# A minibinder against a bacterial S9 peptidase domain

The target is a bacterial protein containing a peptidase S9 prolyl oligopeptidase catalytic domain. The site combines helical surfaces with several loops and mixes nonpolar and charged side chains. All structures are computed, and every statement about binding rests on a predicted interface, with nothing measured.

Target sequence: MNLALSVGGHIGEIDKACRPLLNEGNDADEDAQTQMFFESWCELAETLVELANEDEAAGRPRSAGAKLARATAYYQTAERMQARTFAPRRAAYAASLASFDRHLELTRSPAQKVEVPFGAESLPGILIRPPATARRTPCVIFWNGLDSTKEQIFGTGVAQELLARGIGSLIVDTPGSGEALRLRNLTASVATESWATACVDFLEDQPDIDPQLIGLVAWSLGGYYGPRATAFEPRLSFGVAWGSNYDWGQVQQQRLANQGDRPVPHYWDHVQWVWGCDNLDDFIELSESINLRGVADKISVPYLVVHGEHDRQIDVGYAHQLYADLTSSPAPALKIFGDREGGVEHCSVDNMLVVRDYICDWIDLTLASLEDTAHPSRQGVA

The binder has 64 residues, forming two helices joined by a loop. Each variant is built on the current lead and compared with it.

Starting binder: SEEEAEELADQYFWQMAFAVDDAWESSAGGGNFREFIEEMLEFFRQLAARFEEEVEELEEEDES

Co-folded model of the target and the binder:
């Protein structure tokens, strides 16, 4: 089959789903617009699930699994930007999780669903690790931003690229994100080091994981979550901010000041939900504390800041400011992606592959240096 | 190879899924629903065009 035609088919599916939403005669209210969006994407996802069932019954498990990965993404797209009180969104989200589980099974993925103990609760995660060897393996924790999910991080291929380098990954829906928010009612907090403590405690209990070689990568709003946690959880050996959110509170004030008379649906309701606020004023007040002033200079491990030069959400100046504050890091690094390389948009949405590979290579090199320090006896074996 | 091109296509599919999140959050600062949909669709077309260039590059490499 022509692969260019296959990608054109996906665009055609999405265009068909979105064409009714562009109707000029529709000045319908916010809920009617988001409901049309929801129904269109759910229809795409349901069709893919039906086709995957046919593939599976016909003995085509790899093709079935590929369709279920797309169905996962379409269900999560459908529930995106819906009001938190829109009851059908929970069913679509649950269907996305079921589709993802079938994707992993039918493709024979090495990924495992795990539960990270967190007080009286737990955080849902995906653990990916190399086959057992004589050596314990390093591991990278991955956290979301404002509204990404563990399934979407898995879909970047970052865990698979690290696995090819012999590095494990733990992808977690933290408080305020993914399954933790939607199904467990856990909201975000300023002191993200408690999330890192839980993740590191979990990984230290894994006999095949090297507890001295655990790092944290986080993207978008995670460009606050991650640096904060790395500053205050000393067992993290390195970190990466994939998109720097040095002052996310200031970004929110700018968004509020710049919004028009008919803003995009449900954004402010969603951020209130994520942070457990009852109203916008309480959220804005809380958001003033969501910055890295006096925090980033406590990071005492190797740290990479990655940012797109033309990031339309988070000005590139915030990446420079985070980097400038890494005054206690023994190996501070900054990489700004420009027009020559691509990856110039927020979290590399325009060219994920080049930026993903850069991050994985930086981690691999950083781990080699840390291994020499942490396990000196291994230096003679290489 | 056909396997390398299929793997590339899967990676481009996931990038399209992320574009929805980026368009929604970017639109919070001065956009509306119609502009969000239009921006999302334009971004999908740009990704598809880049994918077609990458596939052509792989096919040329296989022929050499």
């Amino acid at each position: 089959m022509n692969l260019a035609l296959s990608v054109g088919g996906h665009i055609g599916e999405i265009d068909k789903a979105c064409r009714p939403l562009l109707n000029e005669g529709n000045d319908a209210d916010e809920d009617a617009q988001t409901q049309m969006f929801f129904e269109s994407w759910c229809e795409l996802a349901e069709t893919l699930v039906e086709l995957a069932n046919e593939d599976e019954a016909a003995g085509r498990p790899r093709s079935a699994g590929a369709k279920l990965a797309r169905a996962t993404a379409y269900y999560q797209t459908a529930e995106r930007m819906q009001a938190r009180t829109f009851a059908p969104r929970r069913a679509a989200y649950a269907a996305s999780l079921a589709s993802f589980d079938r994707h992993l099974e039918l493709t024979r993925s090495p990924a495992q669903k795990v539960e990270v103990p967190f007080g009286a609760e737990s955080l849902p995660g995906i653990l990916i690790r190399p086959p057992a060897t004589a050596r314990r393996t390093p591991c990278v924790i991955f956290w979301n931003g404002l509204d990404s999910t563990k399934e979407q991080i898995f879909g970047t291929g970052v865990a698979q690229e690290l696995l090819a380098r012999g590095i494990g990954s733990l992808i977690v829906d933290t408080p305020g994100s993914g399954e933790a928010l939607r199904l467990r009612n856990l909201t975000a907090s300023v002191a993200t080091e408690s999330w890192a403590t839980a993740c590191v405690d979990f990984l230290e209990d894994q006999p095949d994981i090297d507890p001295q070689l655990i790092g944290l990568v986080a993207w978008s709003l995670g460009g606050y979550y991650g640096p904060r946690a790395t500053a205050f959880e000393p067992r993290l050996s390195f970190g990466v901010a994939w998109g720097s959110n040095y002052d996310w509170g200031q970004v929110q004030q700018q968004r509020l000041a710049n919004q028009g008379d008919r803003p995009v649906p449900h954004y402010w309701d969603h951020v209130q939900w994520v942070w457990g606020c009852d109203n916008l004023d309480d959220f804005i007040e809380l958001s003033e504390s969501i910055n890295l002033r006096g925090v980033a200079d406590k990071i005492s491990v190797p740290y990479l800041v990655v940012h797109g030069e033309h990031d339309r959400q988070i000005d590139v100046g915030y990446a420079h400011q985070l980097y400038a504050d890494l005054t206690s890091s023994p190996a501070p690094a900054l990489k700004i992606f420009g027009d020559r390389e691509g990856g110039v948009e927020h979290c590399s949405v325009d060219n994920m592959l080049v930026v993903r590979d850069y991050i994985c290579d930086w981690i691999d090199l950083t781990l080699a240096s840390l291994e020499d320090t942490a396990h000196p006896s291994r230096q003679g074996v290489a | 190879s056909e396997e390398e091109a299929e793997e590339l296509a899967d990676q481009y599919f996931w990038q399209m899924a992320f574009a929805v999140d980026d368009a929604w959050e970017s639109s919070a600062g001065g956009g509306n629903f119609r502009e969000f949909i239009e921006e999302m669709l334009e971004f999908f077309r740009q990704l598809a065009a880049r994918f077609e260039e990458e596939v052509e590059e792989l096919e040329e490499e296989d022929e050499s």

## Around target Y267, R80 and M352

A28R+F43H is likely detrimental to binding. In the starting design, binder A28 rests against target Y267, and binder F43 against target V349 and D350. The variant has no reliable pose, so crowding by arginine and poorer packing by histidine are only possibilities.

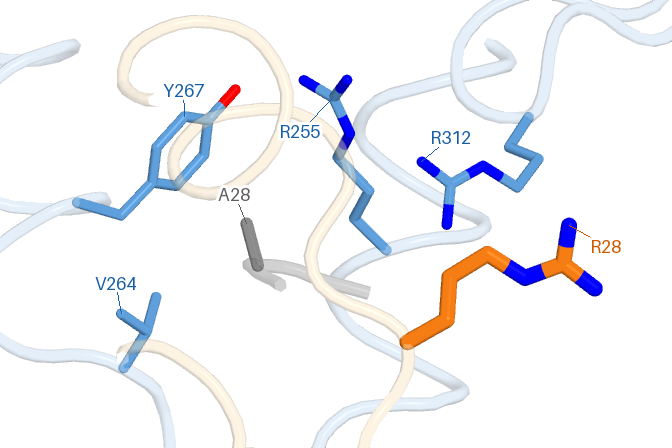
A28R laid onto the earlier pose near target R255, V264, Y267 and R312, with the old side chain gray, the new one orange and target residues blue. Only one of the repeated predictions is pictured each time, with dashes for its possible hydrogen bonds; the text counts only contacts that most of the models share.

Given D21P+W24Y+Q46R+F51Y, the model expects greatly diminished binding. Beforehand, binder D21 forms a salt bridge with target R80, binder W24 lies against target M81 and the V264 loop, and binder F51 covers target V7. Binder Q46 has no steady partner. Proline removes a charge and may distort helix 1, but the variant's pose is too uncertain to confirm this.

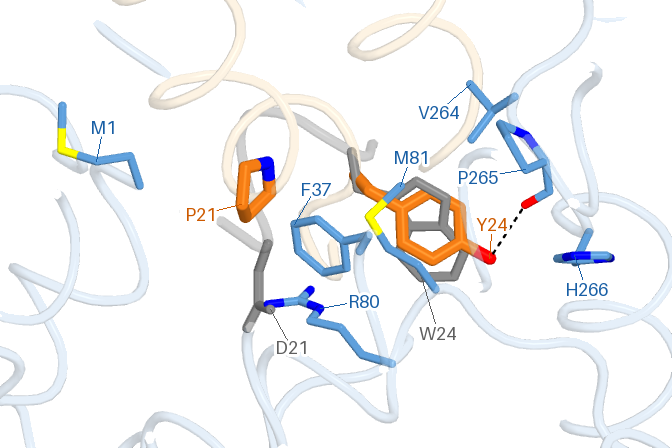
W24Y and D21P, with target R80, M81, V264 and P265.

Q15M+R45Y is predicted to enhance affinity and becomes the current lead. Binder M15 gives up a hydrogen bond to the target M352 backbone but packs against both M352 and L353. On helix 2, binder Y45 replaces a salt bridge to target D15 with a hydrogen bond and also touches target I11. Either swap may help by covering more nonpolar surface.

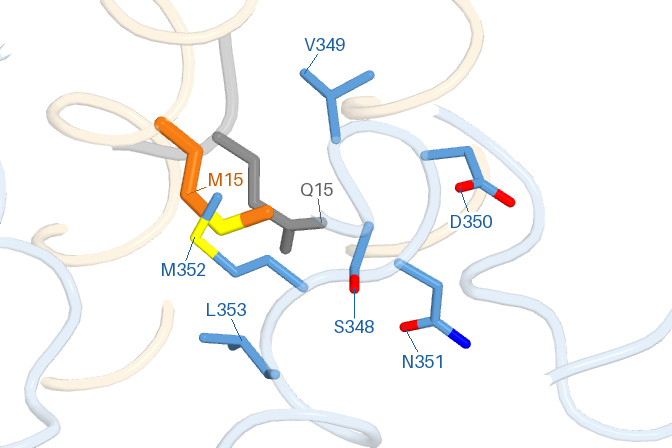
Q15M beside target N351, M352 and L353.

## Aromatic and charged positions on both helices

Relative to the current lead, A17N+F36W greatly weakens the modelled association. In the lead, binder A17 touches target Q152, while binder F36 fits against target F37, M81 and V264. Asparagine adds polarity and tryptophan adds bulk. Either could be a poor fit, but no dependable pose emerges.

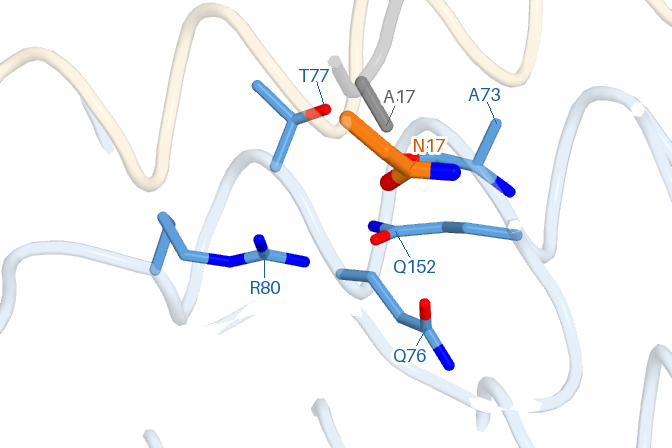
A17N laid onto the earlier pose, near target A73, T77 and Q152.

E39W+Y45R is expected to leave the complex about as stable, and the lead stays. Binder W39 packs against target R312 in place of a salt bridge. Binder R45 loses the tyrosine's contacts and sits near the like charge of target R19, while binder E25 gains a hydrogen bond to target Q313. Gains and losses may cancel, though neither original side chain appears indispensable.

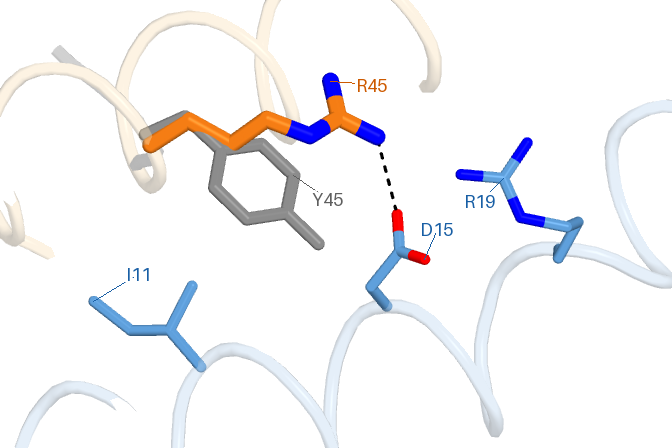
Y45R with target I11, D15 and R19.

The model says W14Y+D21H+E25S+F33H severely weakens the interface. The swaps alter binder W14 by target Q152 and G155, binder D21 at target R80, binder E25 at target L146, and binder F33 by target L21 and P265. Removing both acids while shrinking both aromatic side chains may cost too much, although no credible pose remains to inspect.

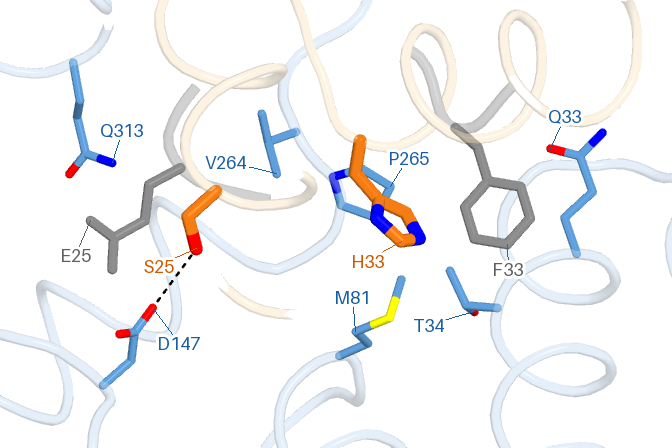
F33H and E25S, with target Q33, M81, D147, P265 and Q313.

Y12V+W14S is likely detrimental to binding. Binder V12 loses the tyrosine's contact with target L353 and only grazes target V7. Binder S14 hydrogen-bonds to the target G155 backbone but gives up the tryptophan's broad packing. Binder M15 also loses target L353, so reduced nonpolar coverage is a plausible cause.

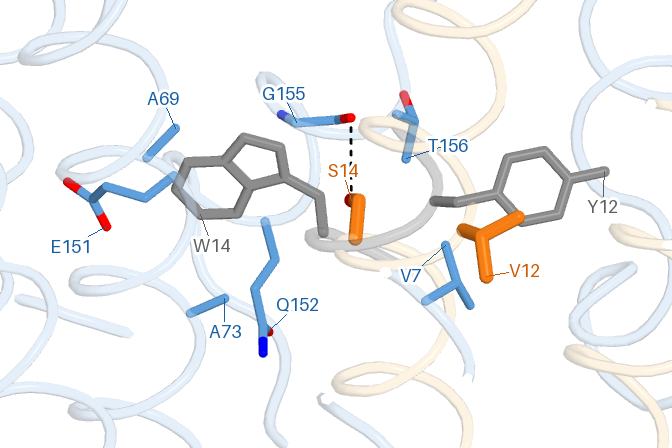
W14S and Y12V, with target V7, A69, Q152 and G155.

Given G31A+R50E, the model expects diminished binding. In the lead, binder G31 sits in the connecting loop, skimming target R262 to V264, and binder R50 touches target N351. Alanine could restrict the turn, and glutamate could be repelled by nearby target D350. Without a trustworthy pose, both ideas remain tentative.

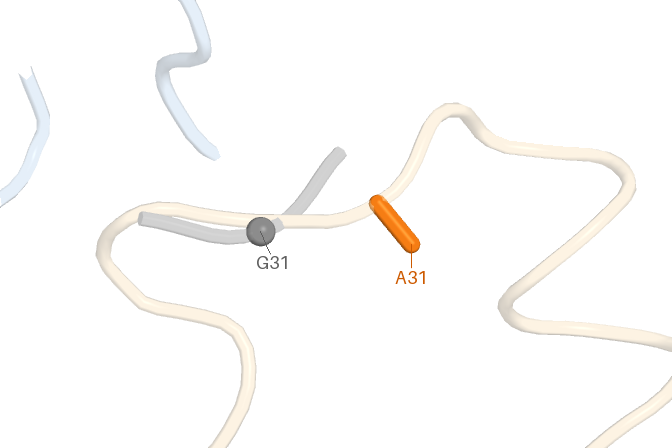
G31A, with no target residue close enough to be drawn.

## The R356 edge and the V264 loop

Q11E+S27N is predicted to enhance affinity and is carried forward. At binder position 11, a hydrogen bond to target R356 becomes a salt bridge, while contact with target L353 persists. Binder N27 has less contact with target V264 than the serine does, and binder E25 gains a backbone hydrogen bond to target R255. The new charge pair is an appealing explanation, but it is not tested alone.

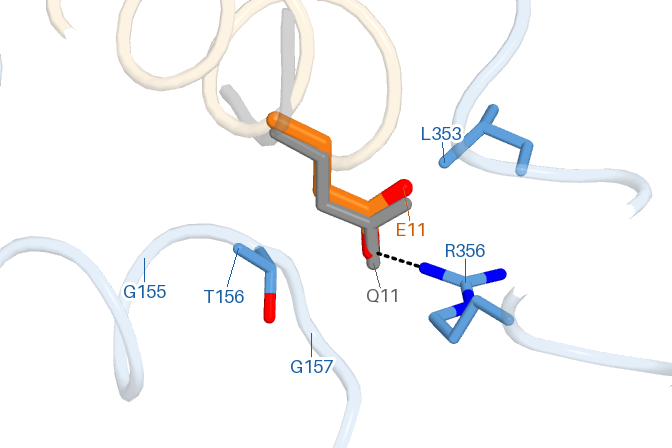
Q11E with target T156, G157, L353 and R356.

Relative to the current lead, W24Y+L41F leaves the modelled association about the same and is not kept. Binder Y24 loses target H270 but retains most of the tryptophan's contacts and adds a hydrogen bond to the target Y267 backbone. Binder F41 spreads across target I14, D15, C18 and L22. Binder E25 loses packing on target L146 and Q313, which may offset these additions.

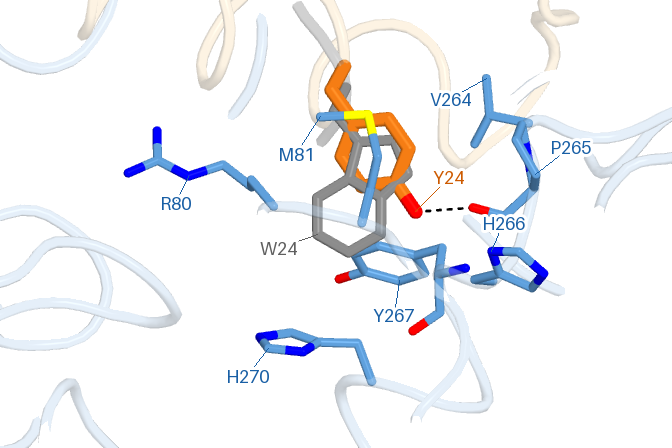
W24Y with target M81, V264, P265, Y267 and H270.

V20N+E59N is expected to weaken the complex substantially. In the lead, binder V20 packs against target T77, whereas binder E59 only brushes target M1. Burying a polar amide at position 20 seems the likelier problem, though the variant yields no convincing pose.

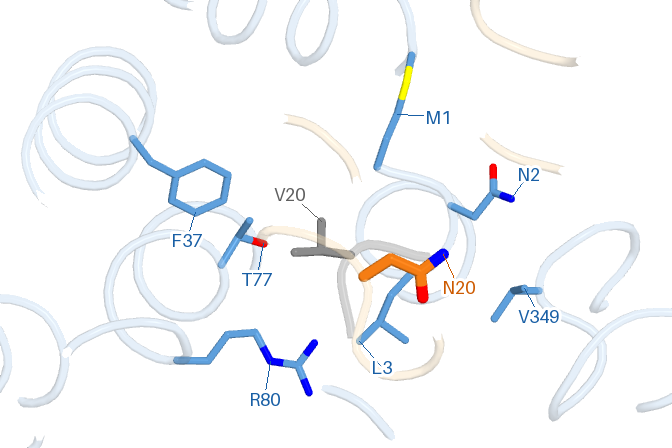
V20N near target F37, T77 and R80.

The model says W14S+F36W severely weakens the interface, and it cannot place the binder reliably. The swaps remove the large ring by target A73, Q152 and G155 and enlarge the one against target F37 and M81. Each has already appeared in an unfavorable pair. Together, these results suggest that binder position 14 needs more than serine and that position 36 has little spare room.

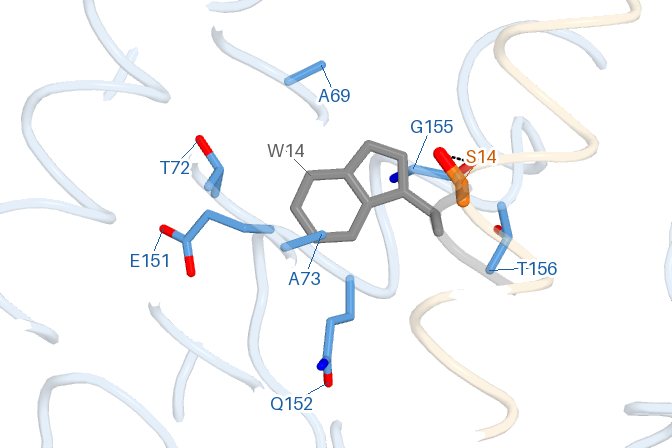
W14S near target A73, Q152 and G155.

E25S+E39F is likely very detrimental to binding. Binder S25 makes only glancing contacts, whereas the glutamate reaches target L146 and Q313. Binder F39 still touches target R312 but cannot form the salt bridge. Since the earlier variant with W39 holds up without that bridge, suspicion falls more on the shortened side chain at position 25.

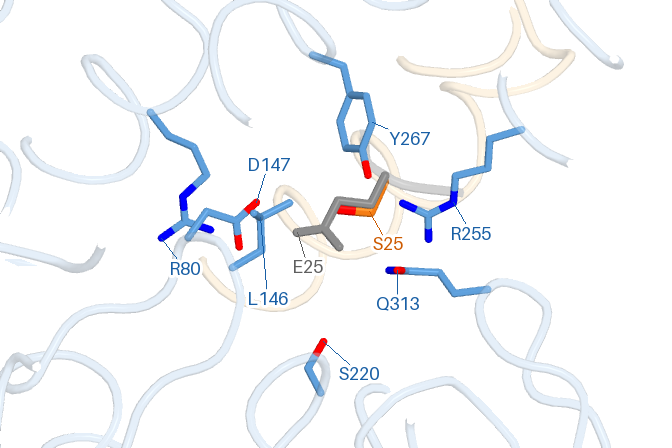
E25S with target L146, D147, R255 and Q313.

## Helix 1 along target A73 and R80

Given A17I+E54D, the model expects improved binding, and this variant becomes the lead. Binder I17 packs against target A73 and Y74, where the alanine touches only target Q152. Binder D54 has no steady contact, and the glutamate before it only grazes target L353. Alongside the A17N variant, this suggests that position 17 suits nonpolar bulk, although neither swap is isolated.

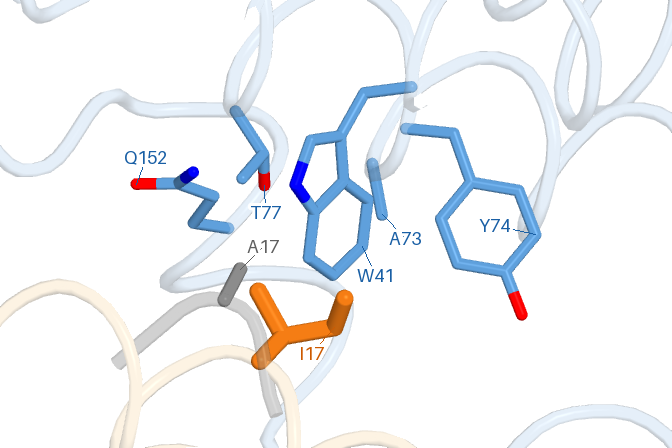
A17I with target A73, Y74, T77 and Q152.

E7R+W14M+W24Y+Q46R is predicted to enhance affinity and is retained. Binder position 7 has no steady target contact before or after. Binder M14 keeps packing on target Q152 and G155, so a ring appears unnecessary there. Binder Y24 hydrogen-bonds to the backbones of target P265 and Y267. Binder R46 gains a salt bridge to target E345, and binder E25 gains one to target R80. These charge pairs may explain the gain, since the earlier W24Y+L41F pair is roughly neutral.

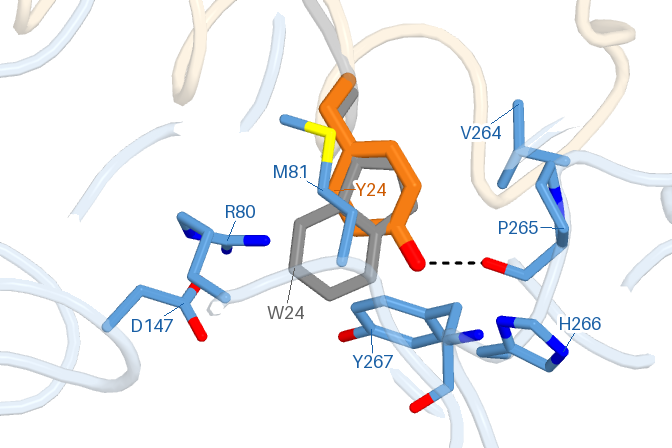
W24Y with target R80, M81, V264, P265 and Y267.

## What this target wants

This last variant is the best overall, with a confidently modelled interface and predicted binding far better than the start. It carries E7R+Q11E+W14M+Q15M+A17I+W24Y+S27N+R45Y+Q46R+E54D.

Final binder: SEEEAERLADEYFMMMIFAVDDAYESNAGGGNFREFIEEMLEFFYRLAARFEEDVEELEEEDES

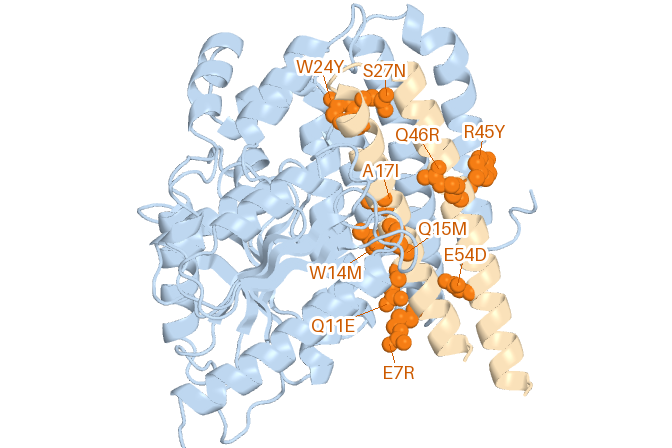
The final complex, with the target pale blue, the binder pale orange and side chains that differ from the start as orange spheres.

The predictions favor a nonpolar face on binder helix 1: methionine or tryptophan at 14, methionine at 15, isoleucine at 17, valine at 20, and tyrosine or tryptophan at 24. Binder F13 and F18 also pack against the target, though neither is varied. On helix 2, the favored designs keep phenylalanines at 33, 36, 43 and 51.

Around this packing, the predictions favor complementary charges: binder E11 for target R356, binder D21 and E25 for target R80, binder D22 and the more replaceable E39 for target R312, and binder R46 for target E345.

They disfavor binder variants with serine at 14 or 25, asparagine at 17 or 20, tryptophan at 36, or loss of the acid at 21. Because every swap is tested with others, these preferences are inferred from combinations.